Biochemist: The target is a MobA-like NTP transferase domain-containing protein from an unclassified Marinobacter: MGHYKQLLRVPGRGTLLDNAIGQARQLSAQITVVAGAGYPLVRFRCHRQPASWIVCDNWQAGLAESLKAGVAALGPRVLGVFVVLGDQPLLDVDGLKQLARQARDNPAKALGASYGRRTGVPAWIPRALWPQVFQLEGDAGAGVILNRAGAGRVEIAGVQQDVDTPGDWRQVRAMLNAEQS

The starting minibinder is: SDEDEKLFDKIMYLLEEKKLDYPKSPKVKALAKELDRRWTERHGNIGRVVKQGQKIKFSEDEKDSPYVVLILI

Predicted structure:
């Protein structure tokens, strides 16, 4: 499975990345995929296309570098950024719509999906907090910023079902097939 | 195209069966670059690639331009 999990296919649904792009469209049409080693392979297989791709040169240094690369590319008119991962295929659509609505209602308010006592991605990071993004290192992600800021919580089912192992994939695939029936 | 699919399959064979490391293998990098070149010729402006260090250009008329989604993969 390794670095190419975004090439995984669900019959009738496209690739794992196609699914993530569909989720992202619930938040905004302005979708940018920040990719590392899998870039040309995932783009070649992807049926849905984002508005932009960023190939992160320093992807091996961890998730923080990918987030920094994405935010660094955004111009002065951008009020904030939604952050999603490519490996959470079971995110609830109504939860994503709620995140989108709350971010537009108050763009200055940081928001994150509830993981119980902490918040994480999917998230909204207002521009005012972007200096903290550029201070992240290693595997640190949006969660550090969100929890420091006391971000508002959004209930989004499915945040715990990420795909990292073949076992994870088998479980998620079974759940996606049940939804099709 | 069939030629592009064969190129993709060759890359996947090298990665999965021969266990070549994509970042360290000049052969895999060259093949991947050629696949990307062919894709870009066929599809043009769809899904534009922004080099790290450059800015994303947004349409001034698009209502969603203040709100961007980053998918991290």
């Amino acid at each position: 499975m390794g670095h190419y999990k975004q090439l995984l296919r669900v019959p009738g649904r496209g690739t794992l990345l196609d699914n993530a792009i569909g989720q992202a469209r619930q938040l905004s049409a302005q979708i940018t995929v920040v990719a590392g080693a899998g870039y040309p392979l995932v783009r070649f297989r992807c049926h849905r296309q984002p508005a932009s791709w960023i190939v992160c040169d320093n992807w091996q240094a961890g998730l923080a570098e990918s987030l920094k690369a994405g935010v660094a590319a955004l111009g002065p008119r951008v009020l904030g950024v939604f952050v999603v991962l490519g490996d959470q295929p079971l995110l609830d659509v109504d939860g994503l719509k709620q995140l989108a609505r709350q971010a537009r209602d108050n763009p200055a308010k940081a928001l994150g999906a509830s993981y119980g006592r902490r918040t994480g991605v999917p998230a909204w990071i207002p521009r005012a907090l972007w200096p903290q993004v550029f201070q992240l290192e290693g595997d640190a992600g949006a969660g550090v910023i969100l929890n420091r800021a006391g971000a508002g919580r959004v209930e989004i089912a499915g945040v715990q079902q990420d795909v990292d192992t073949p076992g994870d994939w088998r479980q998620v695939r079974a759940m996606l097939n049940a939804e099709q029936s | 195209s069939d030629e592009d699919e064969k190129l993709f399959d060759k890359i996947m064979y090298l990665l999965e069966e021969k266990k070549l490391d994509y970042p360290k293998s000049p052969k895999v990098k060259a093949l991947a670059k050629e696949l990307d070149r062919r894709w870009t010729e066929r599809h043009g402006n769809i899904g534009r690639v922004v080099k790290q260090g450059q800015k994303i250009k947004f349409s001034e008329d698009e209502k969603d331009s203040p709100y961007v989604v980053l998918i991290l993969i």

Where does it sit?

Structural biologist: Binder residues 67–73 form a strand and tail between two target strands, around T32 and F82. A shorter binder strand pairs with target W53, and two binder helices gather around target P40, L41 and F44. All structures and binding effects here are computed predictions, not laboratory measurements.

Biochemist: Take the binder substitutions E5A and F58W. What do the original residues do?

Structural biologist: E5 touches target F44 and forms a salt bridge with R45, while F58 rests on target Q30. The candidate scores level with the starting design, which remains the baseline. A5 loses the bridge, and W58 adds contact with target A51. Either both matter little or they cancel.

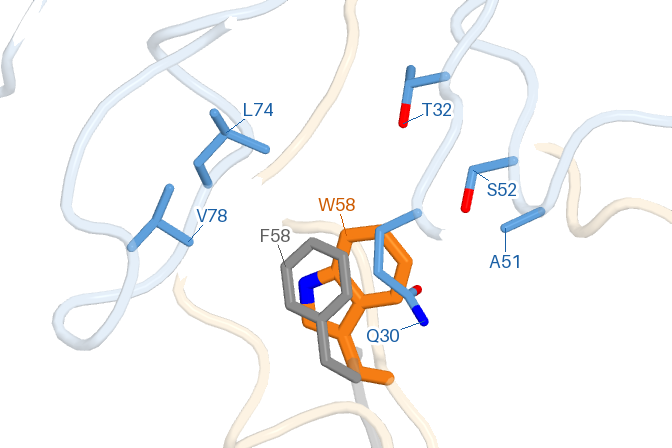
F58W near target Q30 and A51, with the old side chain gray, the new one orange and target residues blue. Each close-up shows one of several predicted models, with close polar atoms joined by dashes; the text counts only contacts that most of the models share.

Biochemist: What about L70P with L72S?

Structural biologist: L70 packs against target V71 and V81, L72 against V34, L63 and L67, and both make backbone hydrogen bonds to the target. This scores below the baseline. Those contacts vanish as the strand shifts. Proline lacks a backbone NH and serine is small and polar, so either could undermine a buried strand.

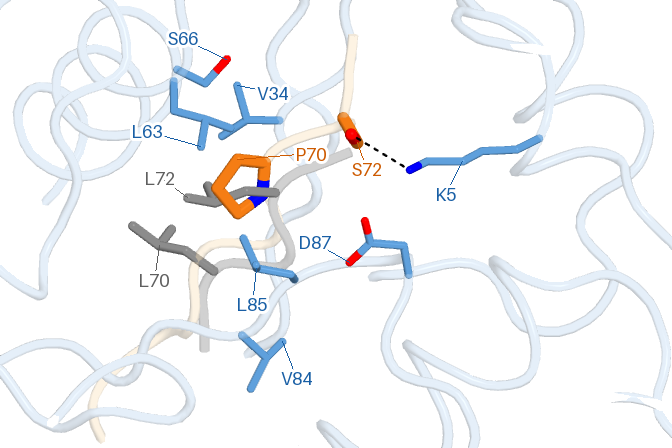
L70P and L72S near target V34, L63 and V84, with the old binder overlaid on the new pose.

Biochemist: And D36L with Q54H?

Structural biologist: D36 hydrogen-bonds to target Y39 and touches P40; Q54 only grazes target A73. The candidate ties with the baseline and is not kept. L36 trades the hydrogen bond for packing on target P40 and R43, which may compensate. H54 stays peripheral.

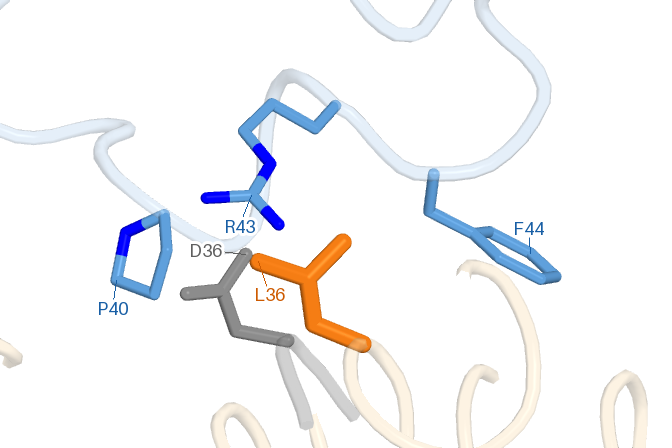
D36L near target P40 and R43, with the old binder overlaid on the new pose.

Biochemist: How do V68Q and I71M fare?

Structural biologist: V68 contacts target Q30, L74 and V78, and I71 sits among target A20, I21, A24, V33 and V84. The pair scores above the baseline and replaces it. Q68 keeps the same neighbors, while M71 gives up target A24 and I31 and reaches G86. Flexible methionine may fit this hydrophobic pocket more easily, but neither substitution is tested alone.

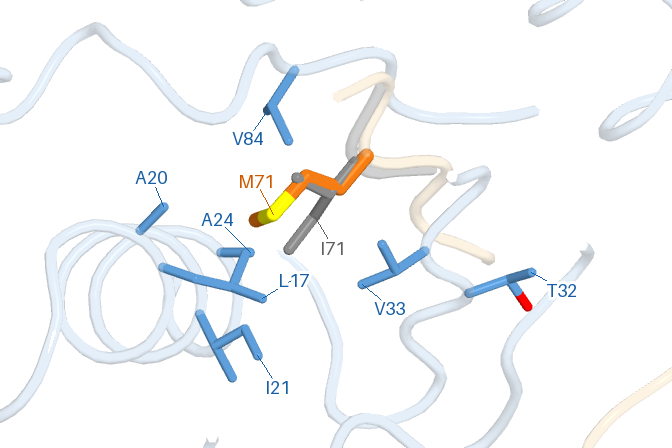
I71M among target A20, I21, V33 and V84.

Biochemist: Suppose we add D36R and Y67F.

Structural biologist: In this baseline, D36 also forms a salt bridge with target R43. Y67 lies against target R104 and W124. The result scores below the baseline. F67 gains neighbors, including target F82, but R36 loses Y39, P40 and the bridge, touching only F44. Repulsion from target R43 is a plausible cause.

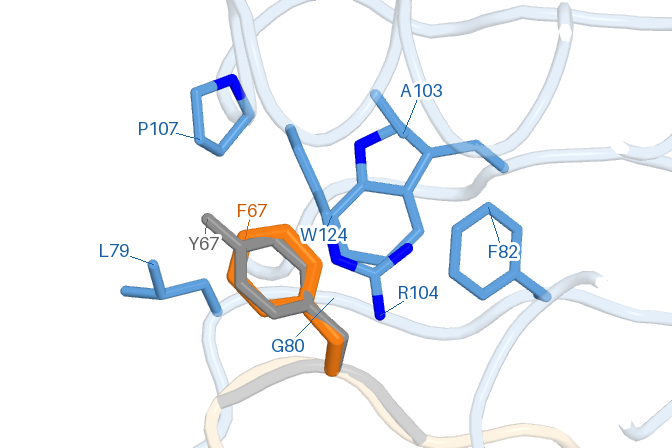
Y67F near target F82, R104 and W124.

Biochemist: What if Y67F comes with L70V instead?

Structural biologist: Y67 has those same partners, and L70 touches target T32, G70, V71, L74 and V81. This one scores about even, so the baseline stays. V70 makes fewer contacts but preserves the backbone pairing, which may be what counts. F67 looks tolerated, pointing to D36R as the previous candidate's problem.

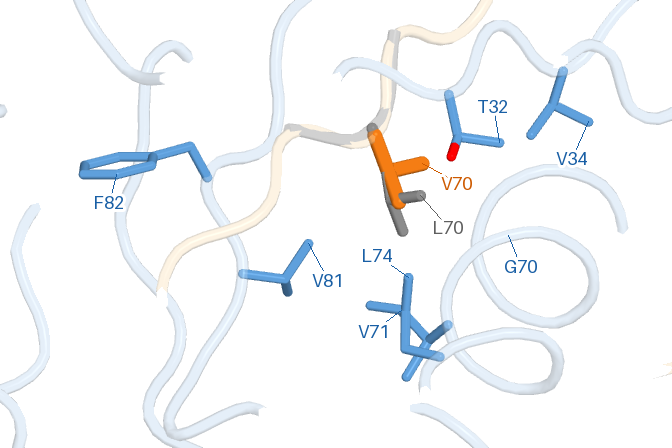
L70V near target G70, V71 and V81.

Biochemist: How about D36K and K55H?

Structural biologist: D36 holds target Y39 and R43, and K55 hydrogen-bonds to the backbone of target A72 and L74. Together they score below the baseline. K36 loses its polar partners as arginine did, again suggesting that positive charge is unwelcome. But the shorter H55 loses its hydrogen bonds too, so both may contribute.

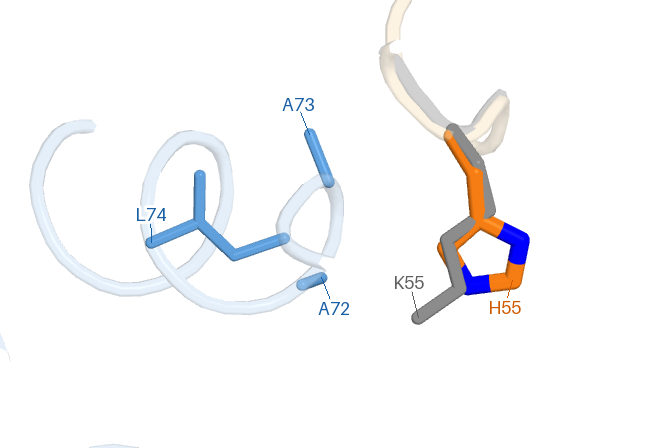
K55H beside target A72, A73 and L74.

Biochemist: What happens with L35A and Y67M?

Structural biologist: L35 leans on target F44, and Y67 on target R104 and W124. The candidate scores below the baseline. M67 retains those partners, and A35 still touches F44, but binder D36 loses its hydrogen bond to target Y39. Alanine may be too small to seat this helix, though M67 is not ruled out.

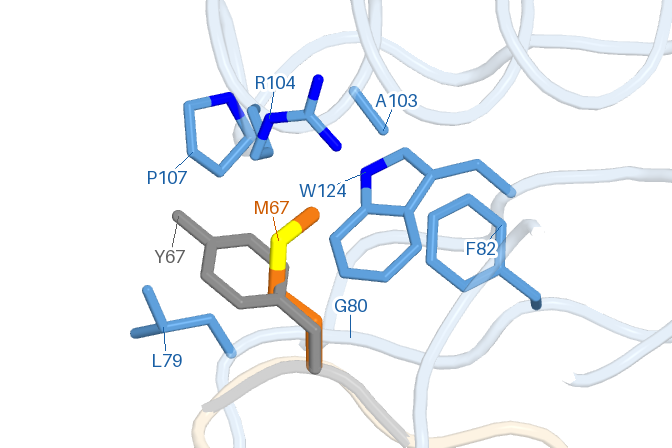
Y67M near target F82, A103, R104 and W124.

Biochemist: And L35S with V50M?

Structural biologist: L35 covers target F44, while V50 pairs through its backbone with target W53. Again the pair scores below the baseline. M50 adds a backbone bond to target V55, but S35 scarcely reaches F44, and binder D36 lets go of target Y39. The likelier cost is losing leucine's hydrophobic bulk.

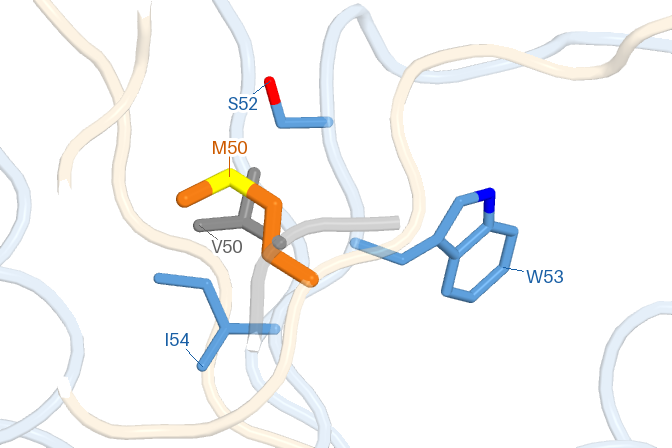
V50M beside target S52, W53 and I54.

Biochemist: Consider Y22F and Q52D.

Structural biologist: Y22 touches target A37 and hydrogen-bonds to the Y39 backbone. Q52 contacts target C56 and A69 and bonds to the D57 backbone. The candidate scores on a par with the baseline, which stands. F22 loses its hydrogen bond, and D52 loses A69 while bringing negative charge near target D57. Neither seems costly at these loop positions.

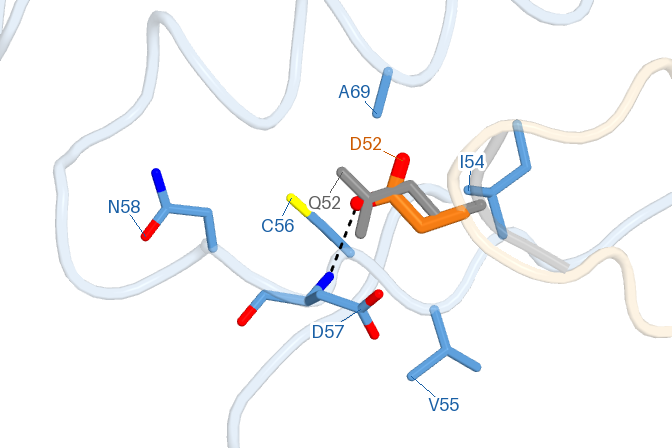
Q52D near target C56, D57 and A69.

Biochemist: What do R48K and Y67R do?

Structural biologist: R48 pairs with the backbone of target A51 and W53 and hydrogen-bonds to S52; Y67 rests on target R104 and W124. They score much the same as the baseline and are left behind. K48 loses S52 but keeps the pairing, and R67 keeps tyrosine's partners, including a backbone bond to target S28. Both positions may depend mostly on their backbones.

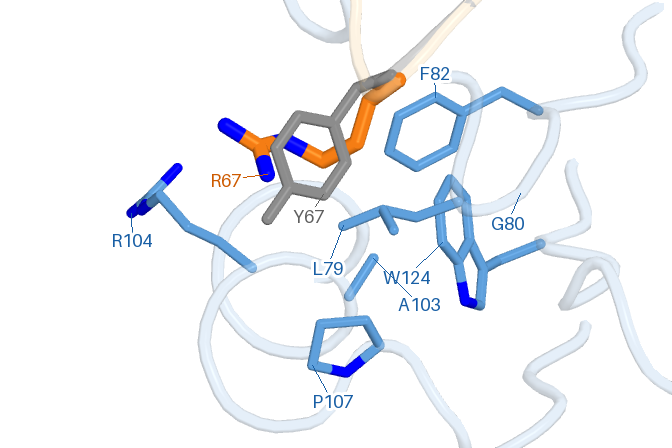
Y67R near target R104 and W124.

Biochemist: How does W39F with D64E compare?

Structural biologist: W39 packs against target R43, F44 and Q49, and D64 forms a salt bridge with target R77. This candidate scores above the baseline and takes its place. F39 keeps the same partners with a smaller ring. E64 exchanges the bridge for hydrogen bonds with target G75 and R77 and packing on V78. Its extra reach may settle the loop, though the credit cannot be divided.

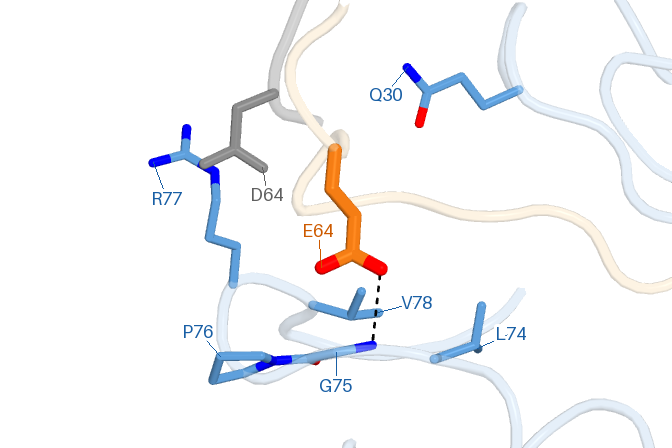
D64E near target G75, R77 and V78.

Biochemist: What about L35P and Q68M?

Structural biologist: L35 sits on target F44, and Q68 now hydrogen-bonds to target Q30. The pair scores far below the baseline. M68 loses that bond but still packs there. P35 hardly contacts F44, and binder E5 and F8 come off it too. Proline probably distorts the helix, in addition to removing leucine's packing.

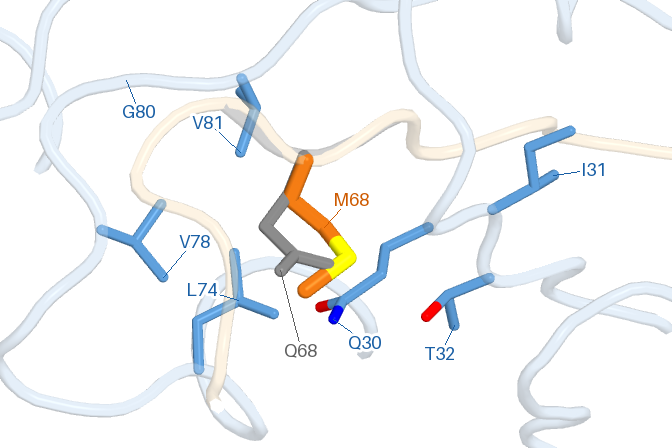
Q68M near target Q30, L74 and V78.

Biochemist: And L15I with Q52E?

Structural biologist: L15 touches target Y4. Q52 contacts target C56 and A69 and hydrogen-bonds to D57 and N58. The candidate scores level with the baseline, so nothing carries forward. I15 still meets Y4, as a similar hydrophobic residue might. E52 loses the N58 bond and lies near the like charges of target D57 and E65, with no evident net penalty.

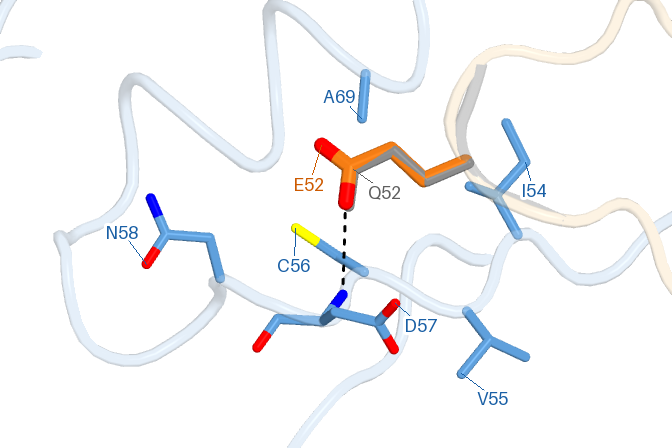
Q52E, from the candidate with L15I, near target C56, D57 and N58.

Biochemist: What if Q52E is paired with P23D?

Structural biologist: Q52 starts with the same contacts, and P23 only brushes target W59 and Q60. This combination scores above the baseline and succeeds it. D23 hydrogen-bonds to target Q60, which proline's side chain cannot do, and E52 adds a backbone bond to target V55. Since Q52E brings no gain alongside L15I, P23D is the likelier source, though it is not isolated.

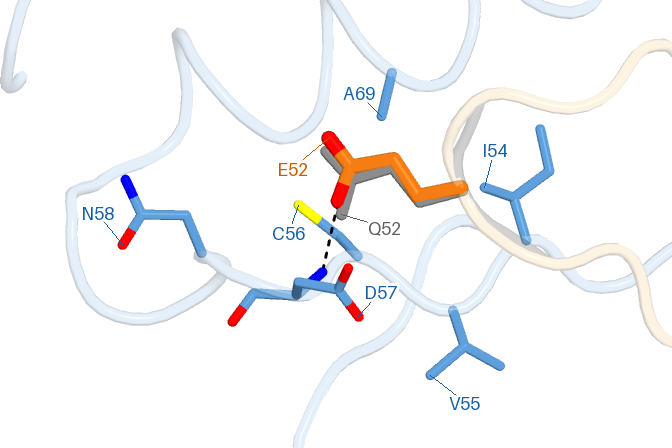
Q52E, from the candidate with P23D, near target V55, C56 and D57.

Biochemist: How do L15A and F58M turn out?

Structural biologist: L15 lies against target Y4, and F58 against target Q30. The candidate scores far below the baseline. A15 still touches Y4, M58 moves to target V78, and binder M12 loses target L7. Both substitutions remove bulk, which may loosen the packing, but the contacts do not explain so large a drop.

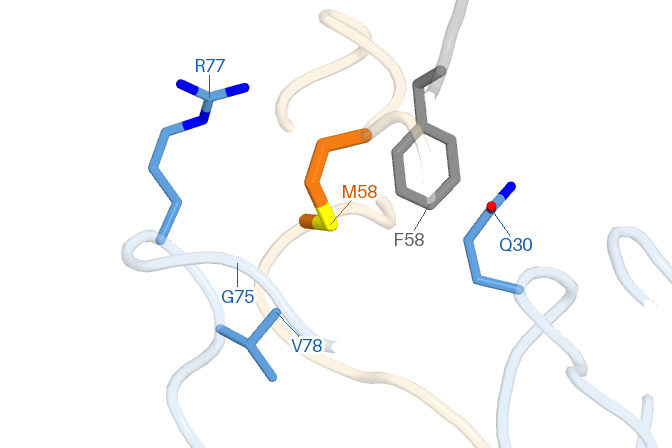
F58M near target Q30 and V78.

Biochemist: Which design is best overall?

Structural biologist: The one carrying V68Q, I71M, W39F, D64E, P23D and Q52E. It scores far above the start, with a confidently predicted interface: SDEDEKLFDKIMYLLEEKKLDYDKSPKVKALAKELDRRFTERHGNIGRVVKEGQKIKFSEDEKESPYQVLMLI

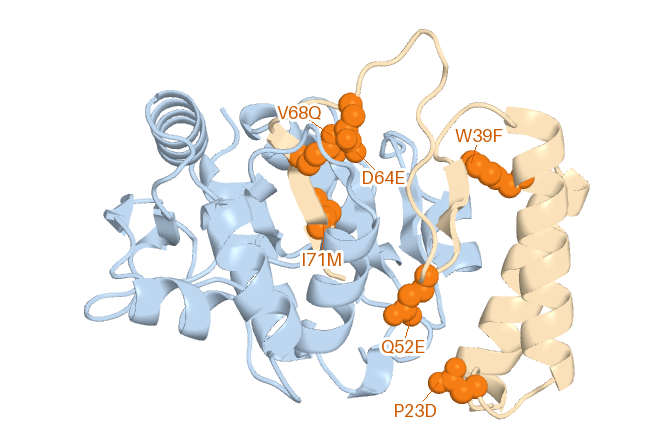
The final complex, with the target pale blue, the binder pale orange and side chains that differ from the start as orange spheres.

Biochemist: So what does this target want from a binder?

Structural biologist: The predictions favor an unbroken binder strand paired with target T32, V34, F82 and V84, with hydrophobic side chains at binder positions 69–72. Methionine suits 71, valine is tolerated at 70, and glutamine at 68 can bond to target Q30. The short strand around binder 48–50 contributes mainly backbone pairing, and 67 accepts varied side chains.

Around target F44, they favor binder F8, leucine at 35 and an aromatic residue at 39, with aspartate at 36 facing target Y39 and R43. In the loops, binder D23 and E64 offer useful hydrogen bonds, and K55 is worth retaining.

They disfavor proline or serine in the buried strand, small residues or proline at 35, positive charge at 36, and trimming 15 and 58 together. Because the substitutions come in pairs, each single-position preference remains an inference.